The target is a bacterial response regulator, possibly a single domain of it.

Target sequence: MEKKILIVDDEPEQIDFATTVLEQNGYITISAKNGIEGIQKAKIEKPDLILLDILMPRRGGIAMYQDLRHDEETKDIPVVIVTGATRGGPFEEYMLSQGQDIPAPDGYVEKPMNPDTVLKLISDLLGSFSYLQNRITF

Starting nanobody (VHH), numbered sequentially along the chain: QVQLVESGGGLVQVGGSLRLSCVVSGSIFLFYIVGWYRQAPGKRREMVADIDFMGDAEYAGSVKGRFTISRDNAKKTSYLQMNNVKPEDTGVYYCRLESGYDYWGQGTQVTVSS

The two are predicted to dock like this:
């Protein structure tokens, strides 16, 4: 059961790094260089998880996150936010939570990305869904 | 459903001032860049100004120093203050939310007369 990860980041080196880490660990990857391309690919490719850089120029990652959660086709896709070393602290968390109807992201990863941290988070998020499905069926 | 409605257009004399408003209805607004664009007859639509949710604005060179963009997040509204207008500012002005979707208003006409 191969899982498909969408990587959204405006920096080619970051896309290359994440692609290498994920594909070496059995994931299929798709990439997008901005939030507009990212939304299009999320709808077409239907990834199992999105790794989204919030620090893209002009806050493009935040706008994409809002687009994802307001579209019935994408609103349930797990999203892991990639952020700077400080993560913007309370300010970035405040900005991400200001949507009254927008749920919080499923996880956060700080740059520079630690491969073990990112792989564990993704594995837990994708495994947790499978575990819940088995429990619901009684 | 998201709708953008521009208002405040009209006839203005060269050197005069005009204030445009863009009201966004629906649940989204806060984290989008709000942009103002204009289209003169026979020309392609061009960016005039935009502003992010933190208030950081960018301007086209042709309007910098004359136009001011602002936003009121509580009212889901953006304003374009046009000062010292010139004949080349004539056109239909549109507001936009920068998004993976096409969120545009229908436009408001500004006509600068000498």
């Amino acid at each position: 059961m191969e899982k498909k990860i969408l990587i959204v980041d405006d920096e080619p080196e970051q896309i290359d790094f994440a692609t290498t880490v994920l594909e070496q660990n059995g994931y299929i990857t798709i990439s997008a260089k901005n939030g507009i391309e990212g939304i299009q690919k999320a709808k077409i490719e239907k990834p199992d998880l999105i790794l989204l850089d919030i620090l893209m120029p002009r806050r493009g990652g935040i706008a994409m996150y809002q687009d994802l959660r307001h579209d019935e086709e994408t609103k349930d896709i797990p999203v892991v936010i990639v952020t700077g070393a400080t993560r913007g602290g309370p300010f970035e968390e405040y900005m991400l939570s200001q949507g009254q109807d927008i749920p919080a992201p499923d996880g956060y990863v700080e740059k520079p990305m630690n491969p073990d941290t990112v792989l564990k988070l993704i594995s837990d998020l994708l495994g947790s869904f499978s575990y819940l499905q088995n429990r619901i069926t009684f | 459903q998201v709708q953008l409605v521009e208002s405040g257009g009209g006839l203005v004399q060269v050197g005069g001032s005009l204030r445009l408003s863009c009201v966004v209805s629906g649940s989204i607004f806060l984290f989008y860049i709000v942009g103002w664009y204009r289209q003169a007859p026979g020309k392609r639509r061009e960016m005039v100004a935009d502003i992010d949710f933190m208030g950081d604005a960018e301007y086209a060179g042709s309007v910098k120093g004359r136009f001011t963009i602002s936003r009121d997040n509580a009212k889901k509204t953006s304003y374009l203050q046009m000062n010292n207008v010139k004949p080349e500012d004539t056109g239909v002005y549109y507001c936009r939310l920068e998004s993976g979707y096409d969120y545009w208003g229908q436009g408001t006409q500004v006509t600068v007369s000498s």

Every structure here, and every rise or fall in binding, is a computational estimate rather than a measurement.

## Mutant 1: F53L

F53L trades an aromatic ring in the binder's CDR2 for a smaller aliphatic side chain. The starting design has no reliable docked model, so F53 has no assignable contacts. With F53L, the predicted association with the target seems to deteriorate. The mutant's placement is also uncertain, leaving the loss unexplained.

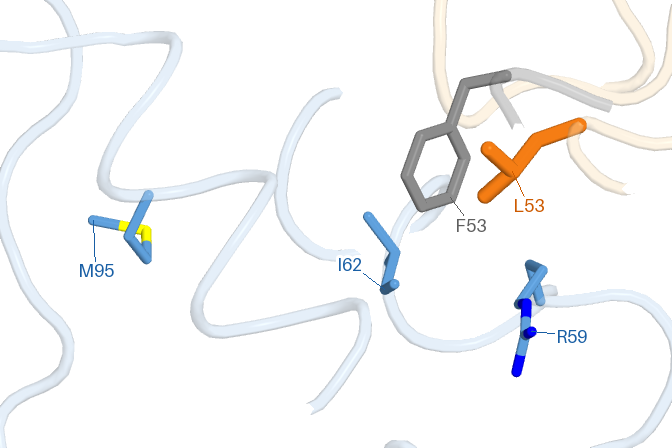
F53L near target R59, I62 and M95, with the old side chain gray, the new one orange and target residues blue. In every panel, a dashed line is a polar contact in that particular model; the text goes by what most predictions agree on, which may be fewer bonds.

## Mutant 2: Y32I

Y32I removes a ring and a hydroxyl from CDR1, where contacts are likewise undefined. The variant is one to drop, as it is predicted to bind worse than the parent sequence. Isoleucine cannot make tyrosine's side-chain hydrogen bonds, but no dependable model shows whether that is the cause.

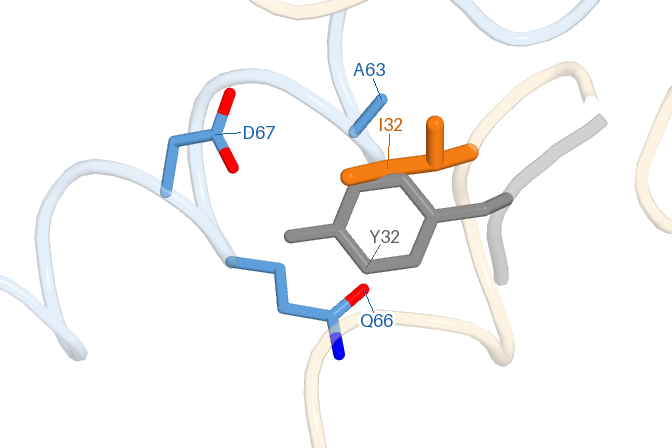
Y32I with target A63, Q66 and D67.

## Mutant 3: L30I+Y101K

L30I moves a side-chain branch in CDR1, and Y101K replaces a CDR3 aromatic with a positive charge. Neither original residue has an established partner. Against the parent sequence, the computed binding outcome is a loss. Docking remains unresolved, and the two effects cannot be separated.

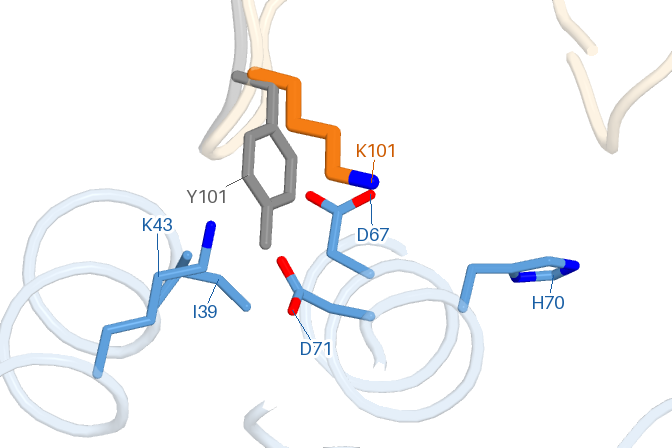
Y101K with target K43, D67, H70 and D71.

## Mutant 4: E58G+G100P

E58G strips an acidic side chain from CDR2, while G100P stiffens CDR3 and removes a backbone NH. The old contacts are unknown. With this pair, the modelled association appears to weaken. Either could disturb its loop, but the mutant's orientation is too uncertain to tell.

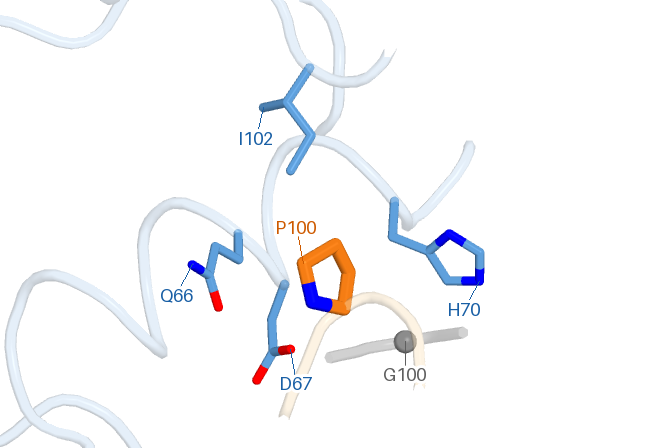
G100P near target Q66, D67 and H70, with the old binder overlaid on the new pose.

## Mutant 5: G100L

G100L adds hydrophobic bulk to the same CDR3 glycine, whose surroundings are still undefined. This variant is predicted to bind worse and is set aside, again without a trustworthy pose. Both replacements restrict the backbone, so glycine's flexibility may matter, although proline was not tried alone.

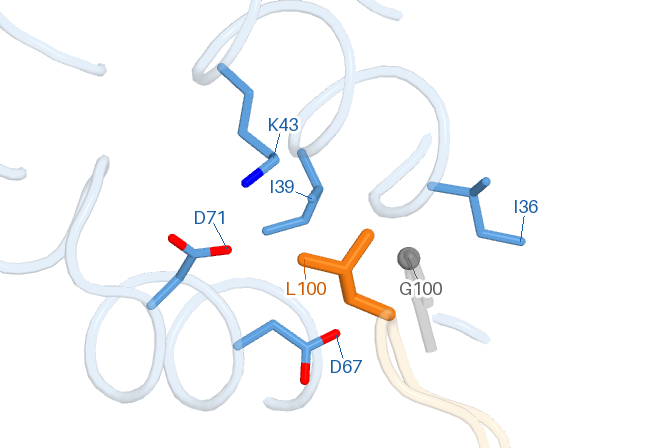
G100L with target I36, I39, D67 and D71.

## Mutant 6: I33L+F53W

I33L reshapes a hydrophobic CDR1 side chain, and F53W enlarges the CDR2 aromatic. Neither old residue can be placed against the target. Relative to the starting design, the predicted outcome is a large gain, and this mutant becomes the parent sequence.

The binder now docks in a defined way: its L33 rests against target R59, and its W53 grazes target M56 and R58. Leucine may fit the aliphatic stem of the arginine better, and tryptophan offers more surface, but the gain belongs to the pair.

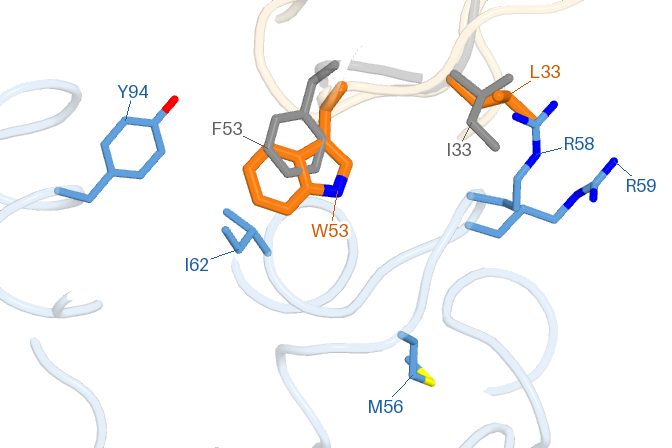
I33L+F53W near target M56, R58 and R59, with the old binder overlaid on the new pose.

## Mutant 7: F31I

F31I alters a CDR1 phenylalanine that lies against I62 and Y94, on two target helices. With F31I, the predicted association deteriorates sharply, and the parent sequence stays. The model no longer settles on a pose. Hydrophobicity alone seems insufficient here, perhaps because it takes a broad, flat ring to span both residues.

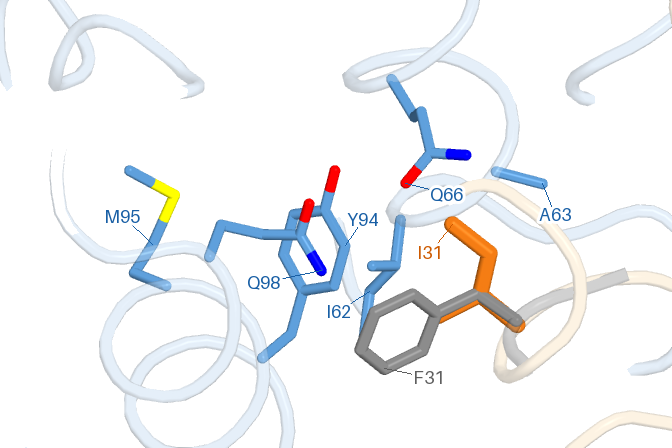
F31I with target I62, A63 and Y94.

## Mutant 8: L33M+D52T

L33M lengthens the side chain touching target R59. D52T replaces a CDR2 aspartate that leans on target R58 and hydrogen-bonds to its backbone. The variant is not kept, since it is expected to bind worse.

Binder M33 touches target R58 and R59, and binder T52 touches target P57 and R58, but the hydrogen bond is gone. Wider packing may not repay the loss of that bond and of a negative charge beside arginine, though methionine could also be responsible.

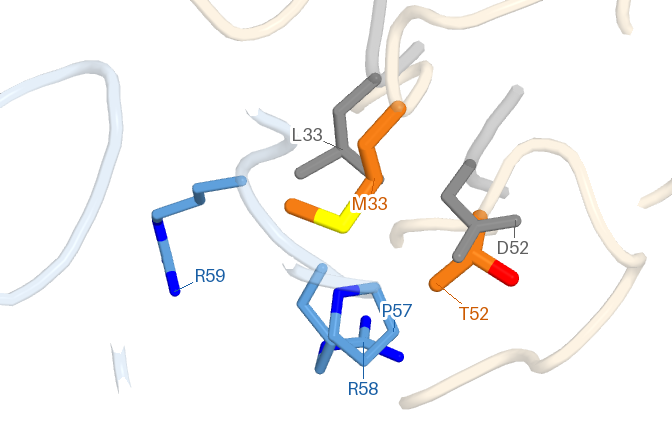
L33M+D52T with target P57, R58 and R59.

## Mutant 9: L33A

L33A cuts the leucine resting on target R59 back to a methyl group. Compared with the parent sequence, the computed outcome is a large loss, and the docking becomes unreliable. This single substitution shows that position 33 matters in its own right, probably because alanine is too short to cover the arginine's stem.

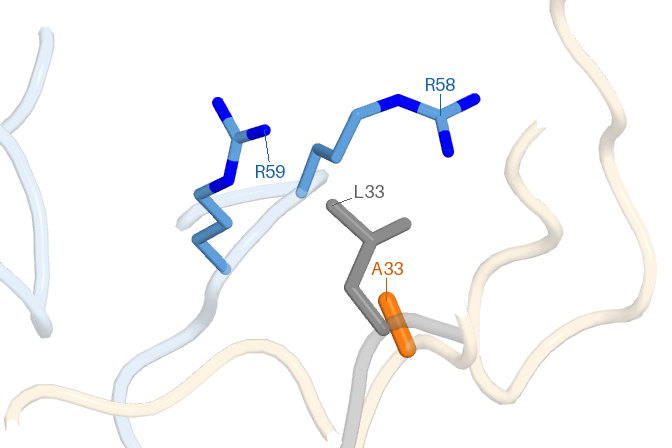
L33A with target R58 and R59.

## Mutant 10: L33D+I51D

L33D+I51D puts acids in place of the leucine against target R59 and a CDR2 isoleucine that only brushes target R58. With both, the modelled association falls steeply, and no convincing pose remains.

Nearby arginines do not guarantee that an acid will suit. Aspartate 33 gives up nonpolar packing, and position 51 usually faces a nanobody's core, where a charge is costly. Either could account for the result.

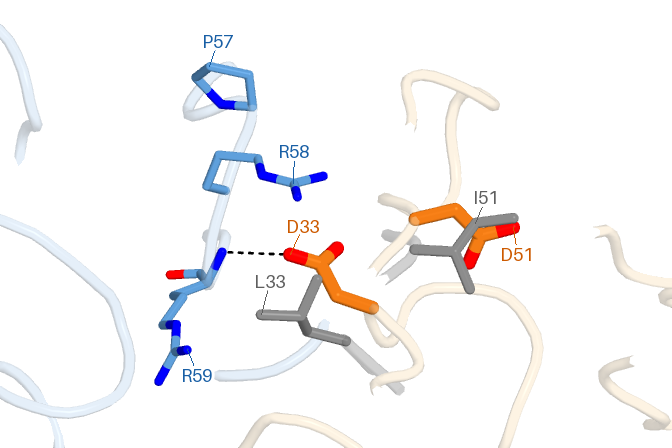
L33D+I51D with target P57, R58 and R59.

## Mutant 11: D50E

D50E adds one methylene to the CDR2 aspartate that forms a salt bridge with target R58. The variant is discarded, being predicted to bind far worse. Its placement becomes uncertain even though the charge is unchanged, which suggests that the salt bridge needs aspartate's shorter reach.

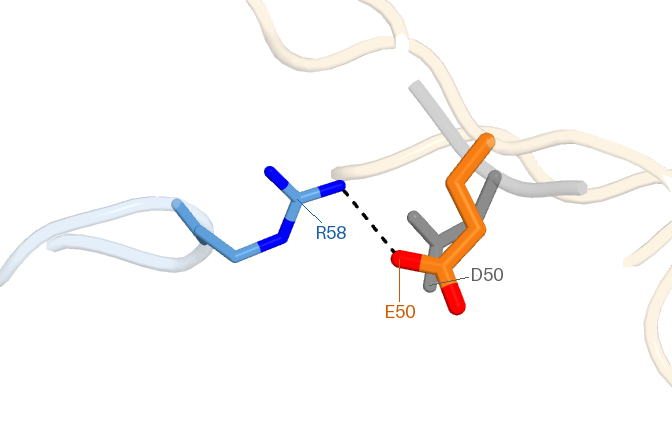
D50E with target R58.

## Mutant 12: D56T

D56T neutralizes another CDR2 aspartate, which holds target R58 through both a salt bridge and a backbone hydrogen bond. Against the parent sequence, the predicted outcome is a gain, and T56 is carried forward.

Binder T56 keeps the backbone bond and loses the salt bridge, so the contacts alone do not explain the improvement. With the binder's D50, D52 and E58 already around that arginine, removing one acid may ease repulsion among them.

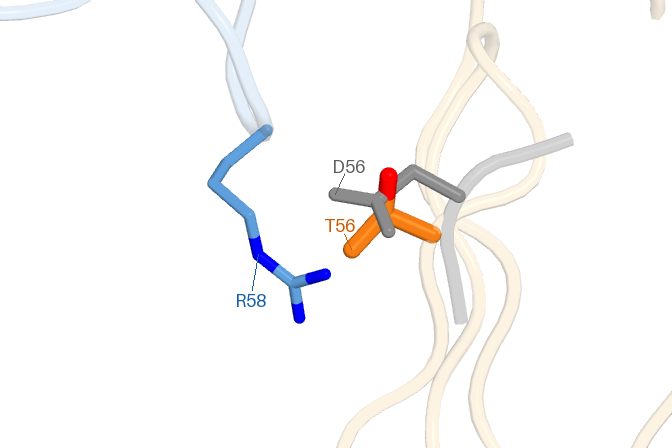
D56T with target R58.

## Mutant 13: L30R

L30R places a long, basic side chain at a CDR1 position where leucine makes no consistent contact with the target. With L30R, the predicted association improves greatly, and the substitution joins the parent sequence.

Binder R30 forms a salt bridge with E93 on a target helix. It likely adds an anchor beside the patch covered by binder F31, at no cost in existing contacts. Isoleucine, tried here earlier alongside Y101K, has no charge to offer.

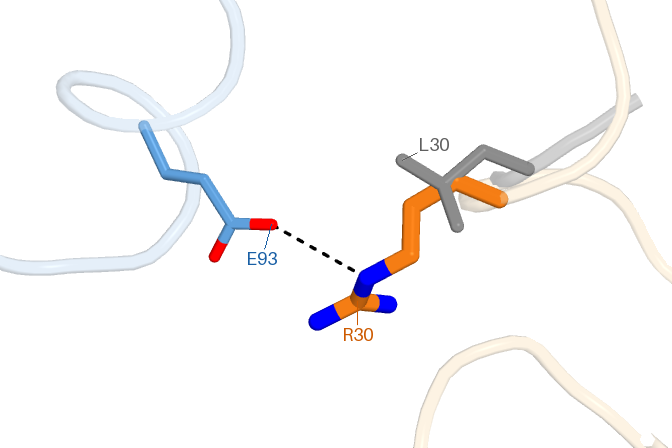
L30R with target E93.

## Mutant 14: F31A+Y32H

F31A+Y32H shrinks two adjacent CDR1 aromatics. Binder F31 sits on target I62 and Y94, while binder Y32 lies along target A63 and Q66 and hydrogen-bonds to the A63 backbone and to D67. The variant is predicted to bind much worse and is dropped.

Alanine retains only target I62, and histidine only its packing on target A63. A new salt bridge between binder D52 and target R58 does not compensate. The smaller side chains probably leave the helical surface poorly covered, though their shares of the loss are unknown.

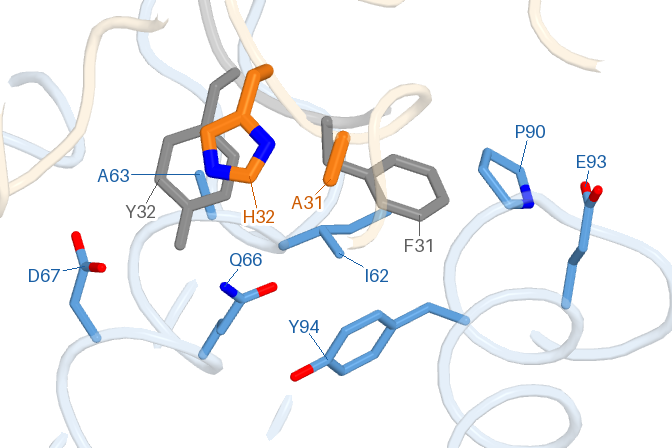
F31A+Y32H with target I62, A63, Q66, D67 and Y94.

## Mutant 15: F31G+E58Q

F31G removes the ring that meets target I62 and Y94. E58Q neutralizes a binder glutamate that packs against target R58 and forms a salt bridge with it. Relative to the parent sequence, the computed outcome is a large loss.

Binder G31 only skims target I62 and A63, and binder Q58 keeps the packing without the salt bridge. The missing ring fits the other losses at position 31, so the cost of E58Q itself remains open.

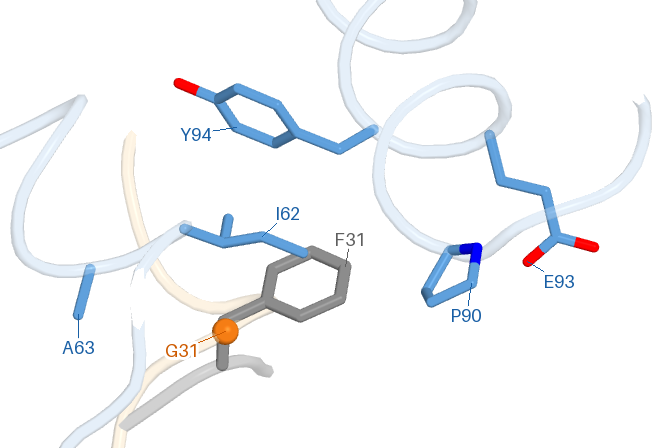
F31G with target I62, A63, E93 and Y94.

## The resulting design

The best design carries L30R+I33L+F53W+D56T. It is predicted to bind far better than the start, with a confidently modelled interface.

Final sequence: QVQLVESGGGLVQVGGSLRLSCVVSGSIFRFYLVGWYRQAPGKRREMVADIDWMGTAEYAGSVKGRFTISRDNAKKTSYLQMNNVKPEDTGVYYCRLESGYDYWGQGTQVTVSS

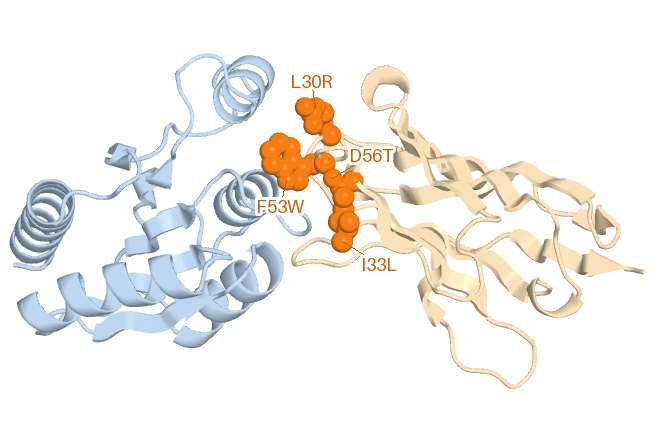
The whole final complex, with the target pale blue, the binder pale orange and side chains that differ from the start as orange spheres.

## What the predictions favor

On the target's helices, the predictions favor aromatic residues from CDR1, flanked by a positive charge. Binder F31 covers target I62 and Y94, and every mutant replacing it fares far worse. Binder Y32 combines packing with hydrogen bonds to target A63 and D67, and binder R30 pairs with target E93.

At the target's arginine loop, they favor precisely placed acids together with nonpolar packing. Binder D50, D52 and E58 engage target R58, while binder position 56 does better as threonine than as aspartate. Target R59 takes a leucine at binder position 33 and a salt bridge from binder E98. In the final model, binder W53 lies against target L55 and P90 and hydrogen-bonds to the backbone of target M56, though its benefit was never isolated.

CDR3 also supplies hydrogen bonds, from binder S99 and the G100 backbone to target D67, and from binder Y101 to target D71. These positions were either left alone or varied only before a pose emerged, so their preferences are less certain.

The predictions argue against losing the ring at binder position 31 or 32, shrinking L33, lengthening D50, putting bulk at G100, and adding acids merely because the target's arginines are close.